Researcher: A phenylalanine on a loop of Immunity protein 10, from Gammaproteobacteria, marks the site facing this 91-residue minibinder.

The target's sequence is MGTFAFEAKSVAIEQPVGEFHLVGFADSEFNTNIYLMLQRALEFDDQDVELGMDTYHVEWCGQESSGYGGISQFVLKTNCAEITFSPNTAETLDGLVRLFISFQLSPSEHLALRAALTSIFEGSGCLVVAGA

The binder starts as RRRPSREYWEVLRDRIEYRRDLGRERAPDDPEVQELIEVLGELIEVLDEVLEEWPEDPEEEPEEYEEALIRARGAERAYFFMFRIARELDQ

The predicted pose of the binder on its target:
Amino acid sequence: MGTFAFEAKSVAIEQPVGEFHLVGFADSEFNTNIYLMLQRALEFDDQDVELGMDTYHVEWCGQESSGYGGISQFVLKTNCAEITFSPNTAETLDGLVRLFISFQLSPSEHLALRAALTSIFEGSGCLVVAGA
Amino acid sequence: RRRPSREYWEVLRDRIEYRRDLGRERAPDDPEVQELIEVLGELIEVLDEVLEEWPEDPEEEPEEYEEALIRARGAERAYFFMFRIARELDQ
């Protein structure tokens, strides 16, 4: 089982140009080597639905290690996240089955992260907020 | 497989330039802002190349189109991970 853990020195919580939600976790702010990036469009058209792009997008350490959906559980804690990927998604993500991300956020940053993840995972049912 | 238009990348490029210029104006002596300015300049160069080489017809030039998107997405990702610092400059 592929398990990985890293500390996120950068936690991006953005809605760039008003077109999509973005949450990213990266090992550094400037020369990122390890990252998880989650995106979800604000709106889906009929083509998005037909292509299976009517959900969130996951990217792990490279554009080739990416896909739509596939997180079976995302546990958000005060200072870390514990993420489990479905088997099909794990194959797409270079064998990544479980991911532990640690971080340090202020209470206001944590609330923003929680809100952004709630929006990204809308309808997916995978988000669990622990200790809330 | 999000495939933003050429216009999206133009807007992103302009926002990156604005943030670089803001850093130069508000905190030019902060070492963290100095690194931000340098990296944002590199991202602007990448996006300028992408926009200059943007295929007129993506269906006729699919490999060139995909290469442009890969480069642009890389610049976008790098920008977003630095955004905390850039956001503080907006204050």

How should I read its variants?

Modeller: Every structure and outcome here is a computed prediction, untested by experiment. Each design makes a replacement in the binder and is compared with the reference, the best design so far.

Researcher: Assuming the G74D variant were built, would it beat the starting design at binding?

Modeller: Most likely, yes, by the prediction. Gly74, in the binder's third helix, only grazes the target's Gln63, whereas aspartate hydrogen-bonds to it. The binder's Arg77 also gains a hydrogen bond to target Tyr35, though its Arg2 loses a backbone bond to target Tyr68. Giving the glutamine's amide a partner plausibly helps, and G74D enters the reference.

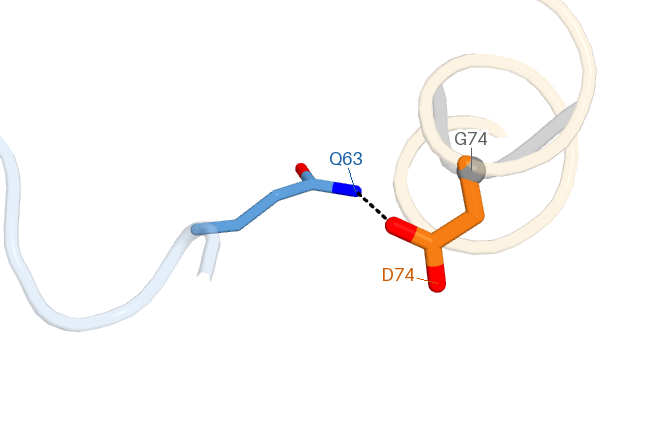
G74D beside target Gln63, with the old residue gray, the new one orange and the target blue. Each close-up shows one of several predicted models, with close polar atoms joined by dashes; the description keeps to bonds found in a majority of the models.

Researcher: Does L36I reduce the binder's affinity for the target?

Modeller: Yes, it reduces the predicted affinity. Either residue at this second-helix position rests against the target's Phe30, but with isoleucine the binder's Glu32 and Glu35 lose contact with that ring. Branching close to the backbone may disturb the local fit.

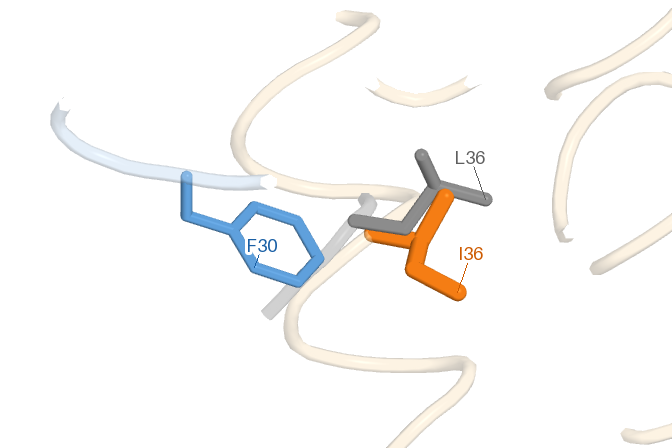
L36I beside target Phe30.

Researcher: Does R84Q sacrifice binding strength?

Modeller: No, modelled strength is preserved. Arginine in the third helix forms a salt bridge with target Glu29, while glutamine only skims target Glu29 and Glu109. The bridge seems dispensable, but without a gain the reference stands.

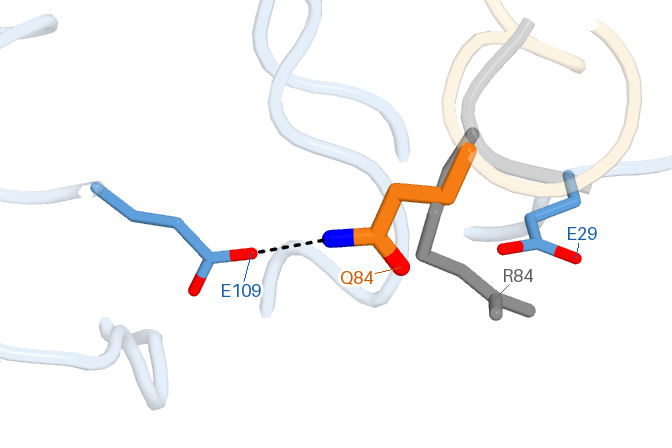
R84Q with target Glu29 and Glu109.

Researcher: If R77I were built, would it bind better than the reference?

Modeller: Probably not; it is predicted to fall short. Isoleucine in the third helix still lies against target Tyr35 and Met37, but cannot reproduce arginine's hydrogen bond to that tyrosine or its salt bridge to target Glu59. Nonpolar contact alone appears insufficient here.

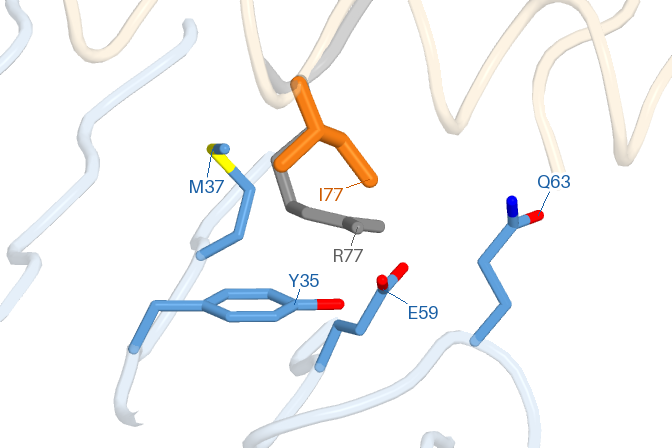
R77I with target Tyr35, Met37, Glu59 and Gln63.

Researcher: Does L36D lower affinity?

Modeller: Yes, predicted affinity drops sharply. Aspartate meets target Phe30 as leucine does, but a carboxylate is costly to strip of water and probably suits the ring poorly. The binder's Glu32 also leaves that ring, and its Phe83 leaves target Glu14.

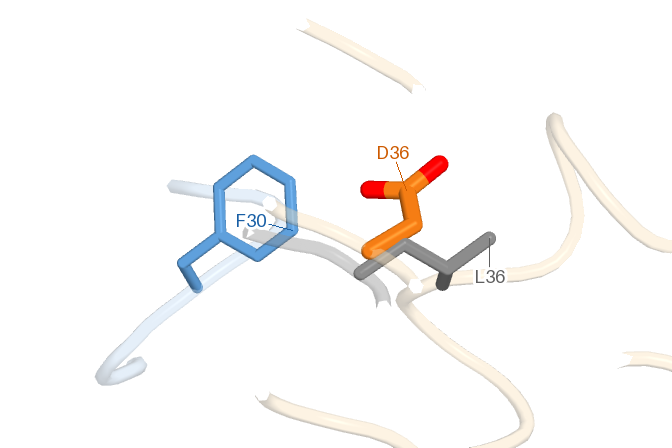
L36D beside target Phe30.

Researcher: Does R73P cost binding strength?

Modeller: Yes, a great deal in the prediction. Arg73, in the binder's third helix, leans on target Gln63. The proline variant cannot be placed reliably on the target, so its contacts are unknown. Proline lacks the backbone hydrogen that helices use for bonding, and may distort this one.

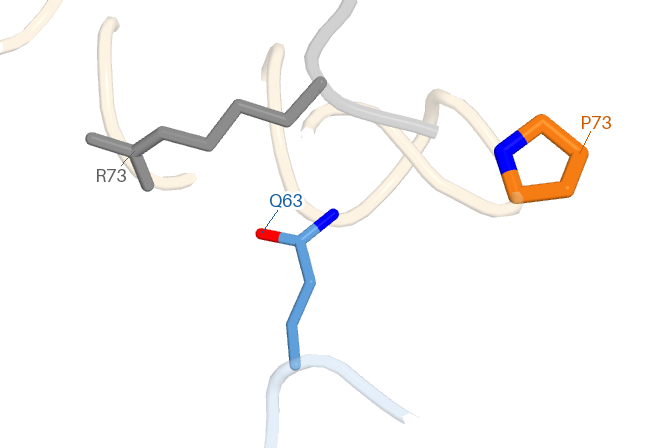
R73P laid onto the earlier design's pose, near target Gln63.

Researcher: Assuming L36Y were built, would it outdo the reference at binding?

Modeller: Most likely, yes, as modelled. Tyrosine keeps leucine's contact with target Phe30, while the binder's Ile85 loses touch with target Glu29. No new partner explains the gain, but an aromatic ring may match the phenylalanine better than leucine, isoleucine or aspartate does. The reference is now G74D+L36Y.

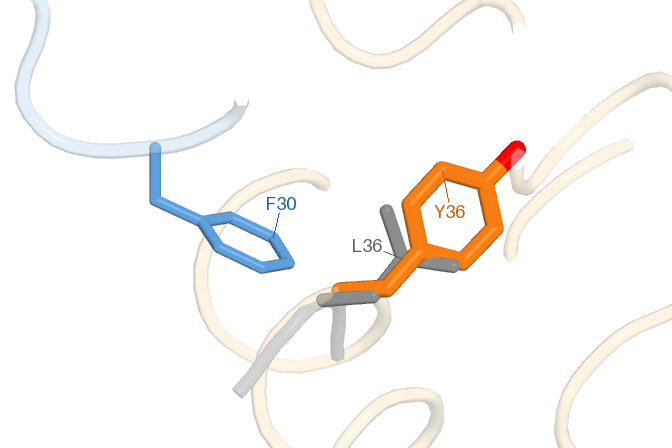
L36Y beside target Phe30.

Researcher: Does M82I reduce affinity?

Modeller: Yes, computed affinity falls. Methionine in the third helix touches target Phe30, and isoleucine touches both that and neighbouring Glu29. However, the binder's Phe83 loses target Ala12 and Ile13. The flexible, unbranched methionine may let the helix settle better, and it stays.

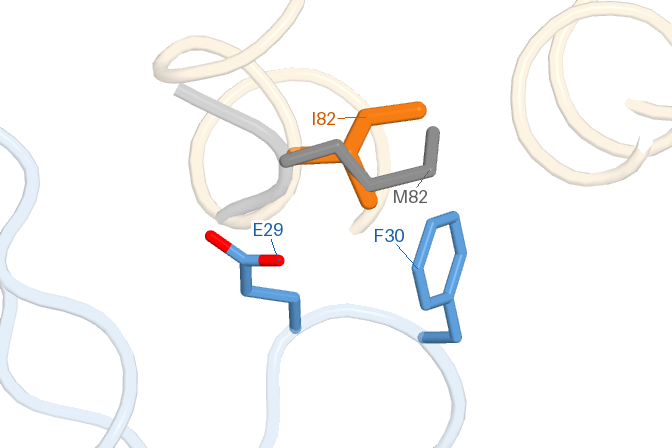
M82I with target Glu29 and Phe30.

Researcher: Does R1M sacrifice binding strength?

Modeller: No, predicted strength is unchanged. This residue in the binder's opening loop hydrogen-bonds to target Tyr68 through its backbone, which methionine supplies just as well. The reference keeps arginine.

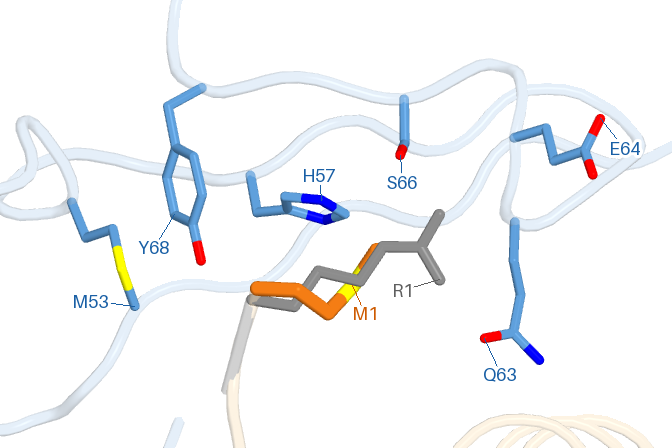
R1M with target Met53, His57, Gln63, Glu64, Ser66 and Tyr68.

Researcher: Would an R73Y design bind better than the reference?

Modeller: Probably not; they are expected to be even. Tyrosine rests against target Gln63 as arginine does, so the charge seems unnecessary. That fits the idea that proline's trouble here lies in the backbone.

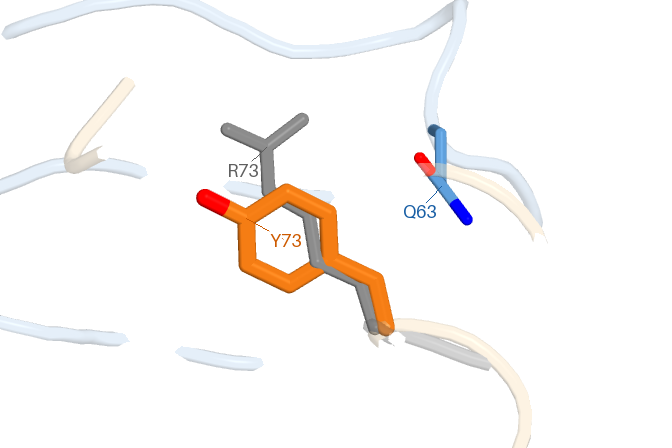
R73Y beside target Gln63.

Researcher: Does R2I weaken affinity?

Modeller: No, it leaves modelled affinity as it is. In the opening loop, arginine contacts the target's Phe20, hydrogen-bonds to its Gln39 and makes a backbone bond to its Tyr68. Isoleucine lies against the same residues without those bonds, so added packing may offset the polar losses.

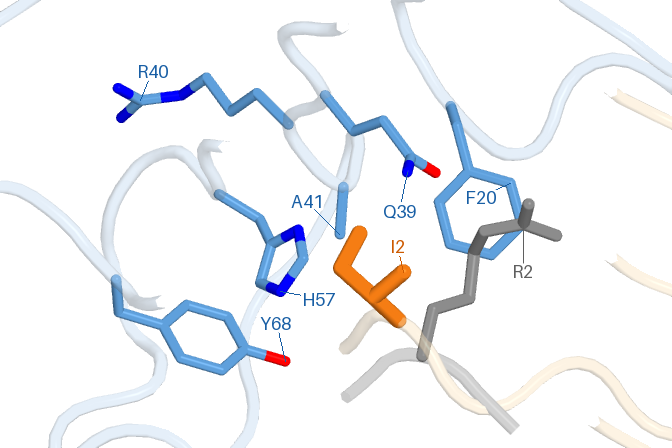
R2I with target Phe20, Gln39, Arg40, Ala41, His57 and Tyr68.

Researcher: Does R1V give up binding strength?

Modeller: No, computed strength holds level. Valine, like arginine and methionine, makes the backbone hydrogen bond to target Tyr68, suggesting that the side chain matters little here. The opening loop stays as it is.

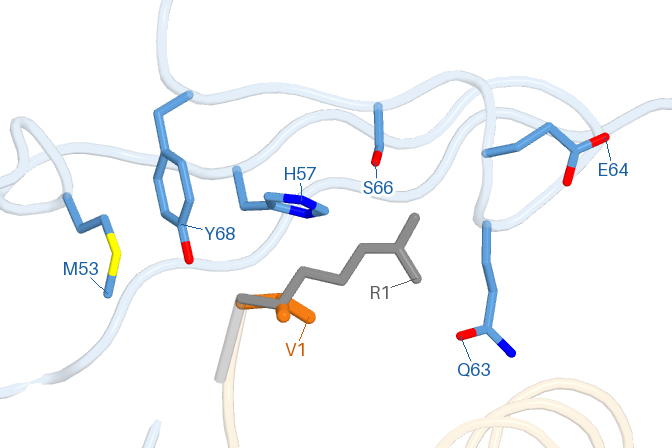
R1V with target Met53, His57, Gln63, Glu64, Ser66 and Tyr68.

Researcher: Supposing I70K were built, would it beat the reference at binding?

Modeller: Probably not; the prediction is a tie. Lysine in the third helix retains isoleucine's backbone hydrogen bond to target Gln63 and lies against that residue. The binder's Arg1 reaches target Gln39, and its Arg2 bonds to the backbone of target Glu43, without evident benefit.

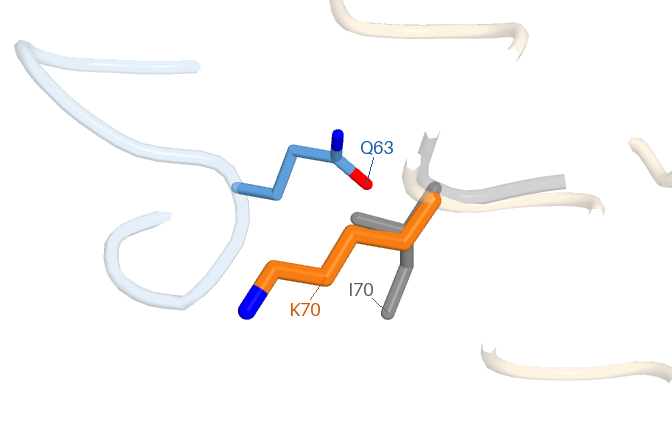
I70K beside target Gln63.

Researcher: Does D74E reduce affinity?

Modeller: No, predicted affinity is about the same, although the longer glutamate loses the hydrogen bond and only brushes target Gln63. So that bond may not explain aspartate's advantage over glycine; replacing a flexible glycine could also steady the helix. Aspartate stays.

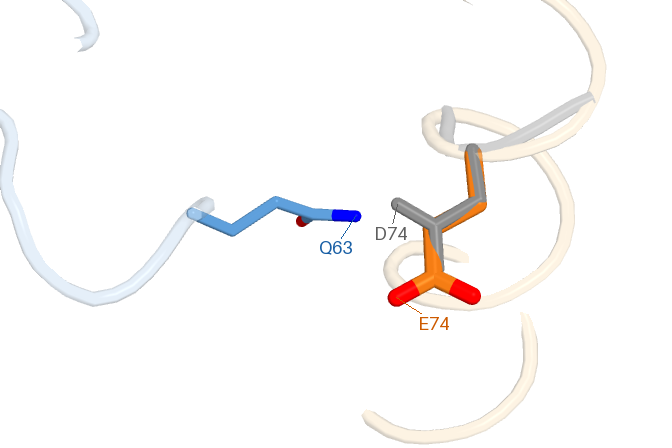
D74E beside target Gln63.

Researcher: Does F83L sacrifice binding strength?

Modeller: No, strength is expected to be preserved. Phenylalanine in the third helix spans Ala12, Ile13 and Glu14 on a target strand, while leucine reaches only Glu14. A smaller hydrophobic side chain apparently suffices, without improving on the reference.

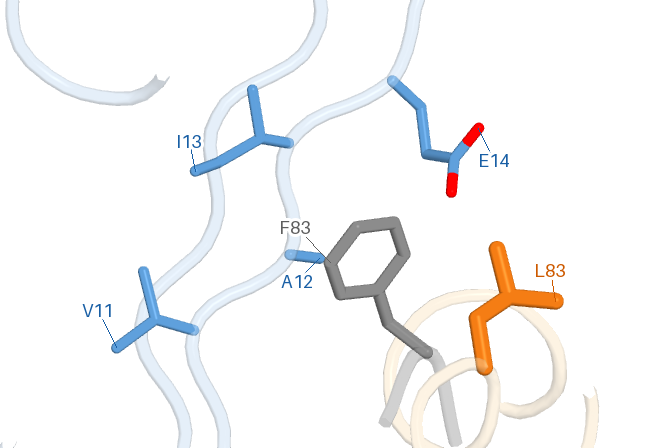
F83L with target Val11, Ala12, Ile13 and Glu14.

Researcher: If Y8H were built, would it bind better than the reference?

Modeller: Probably not; they are modelled as even. Tyrosine in the first helix sits against target Phe20, whereas histidine scarcely reaches target Val17. Among other shifts, the binder's Phe80 trades target Pro16 for Ala12 and Val23, so gains and losses may cancel.

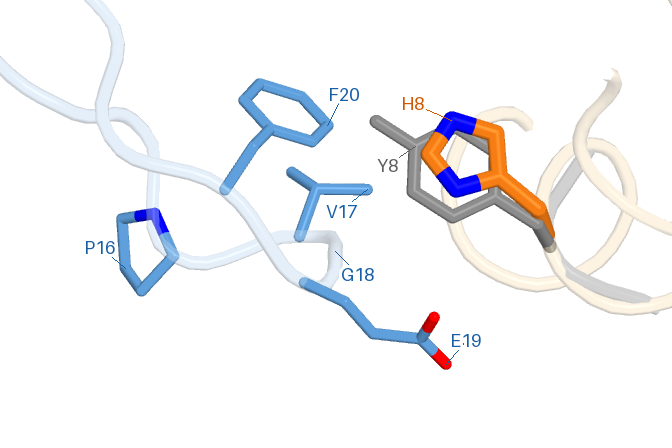
Y8H with target Pro16, Val17, Gly18, Glu19 and Phe20.

Researcher: Does E76Q lower affinity?

Modeller: No, it raises predicted affinity. This third-helix residue hardly meets the target: glutamate grazes its Phe20, and glutamine its Pro16. Meanwhile the binder's Phe80 leaves target Pro16 and gains Ala12, Ile13 and Val23, and its Arg1 loses the backbone bond to target Tyr68. The benefit may be indirect, through that ring's seating or less negative charge near an acidic target. E76Q joins the reference.

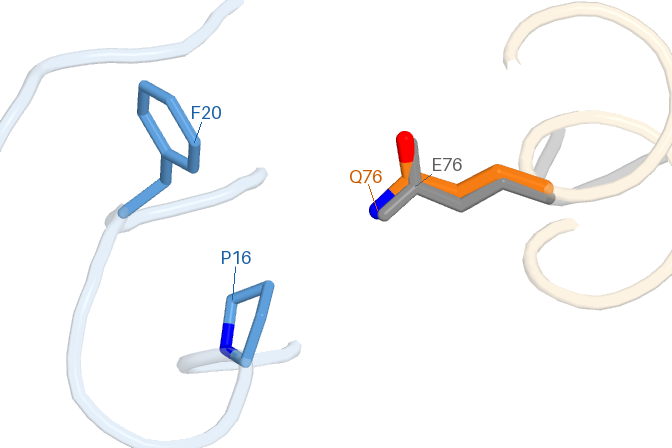
E76Q with target Pro16 and Phe20.

Researcher: Does I70Y cost binding strength?

Modeller: No, modelled strength stays level. Tyrosine keeps isoleucine's contacts with target Gln63 and adds packing and a hydrogen bond with target Glu64. However, the binder's Arg77 loses its salt bridge to target Glu59, perhaps cancelling any benefit. Isoleucine remains.

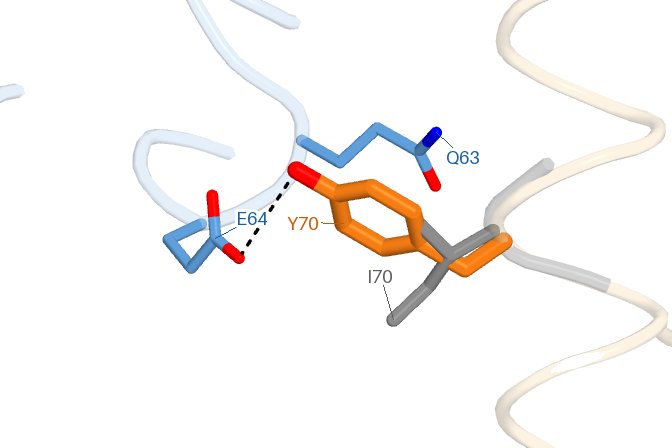
I70Y with target Gln63 and Glu64.

Researcher: Which design is best overall?

Modeller: L36Y+G74D+E76Q, which is predicted to bind far better than the start, with a confidently modelled interface.

Its sequence is RRRPSREYWEVLRDRIEYRRDLGRERAPDDPEVQEYIEVLGELIEVLDEVLEEWPEDPEEEPEEYEEALIRARDAQRAYFFMFRIARELDQ

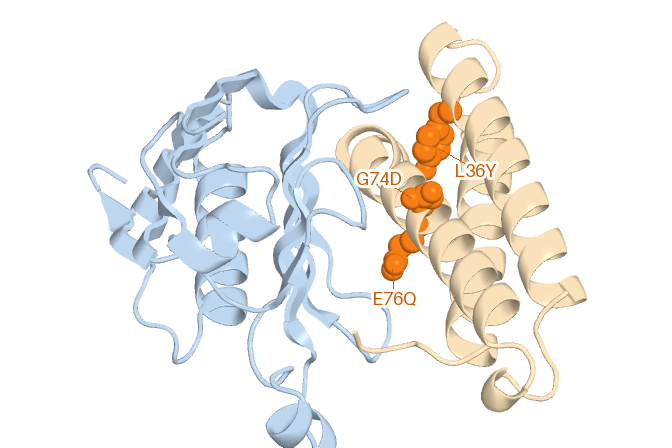
The final complex, with the target pale blue, the binder pale orange and the side chains of L36Y+G74D+E76Q as orange spheres.

Researcher: What does this target want from a binder?

Modeller: The predictions favor a helix laying aromatic side chains across the target's strands. The binder's Phe80 covers target Ala12 to Glu14, Leu22 to Gly24 and Met37. Its Phe81 covers target Gly24 to Ala26 and Tyr35, with a backbone bond to target Ser10. Neither phenylalanine is varied, so their importance is inferred from contacts.

Around target Phe30, they favor tyrosine at binder position 36 and methionine at 82. Binder position 77 does better with arginine, which combines packing with polar bonds to target Tyr35 and Glu59. Either acidic residue suits binder position 74, near target Gln63, and neutral glutamine is preferred to glutamate at 76.

Binder positions 1, 2, 8, 70, 83 and 84 tolerate the replacements tried, and 73 accepts tyrosine. The predictions argue against isoleucine at 36, 77 or 82, and most strongly against aspartate at 36, facing the target's ring, and proline at 73, within the binding helix.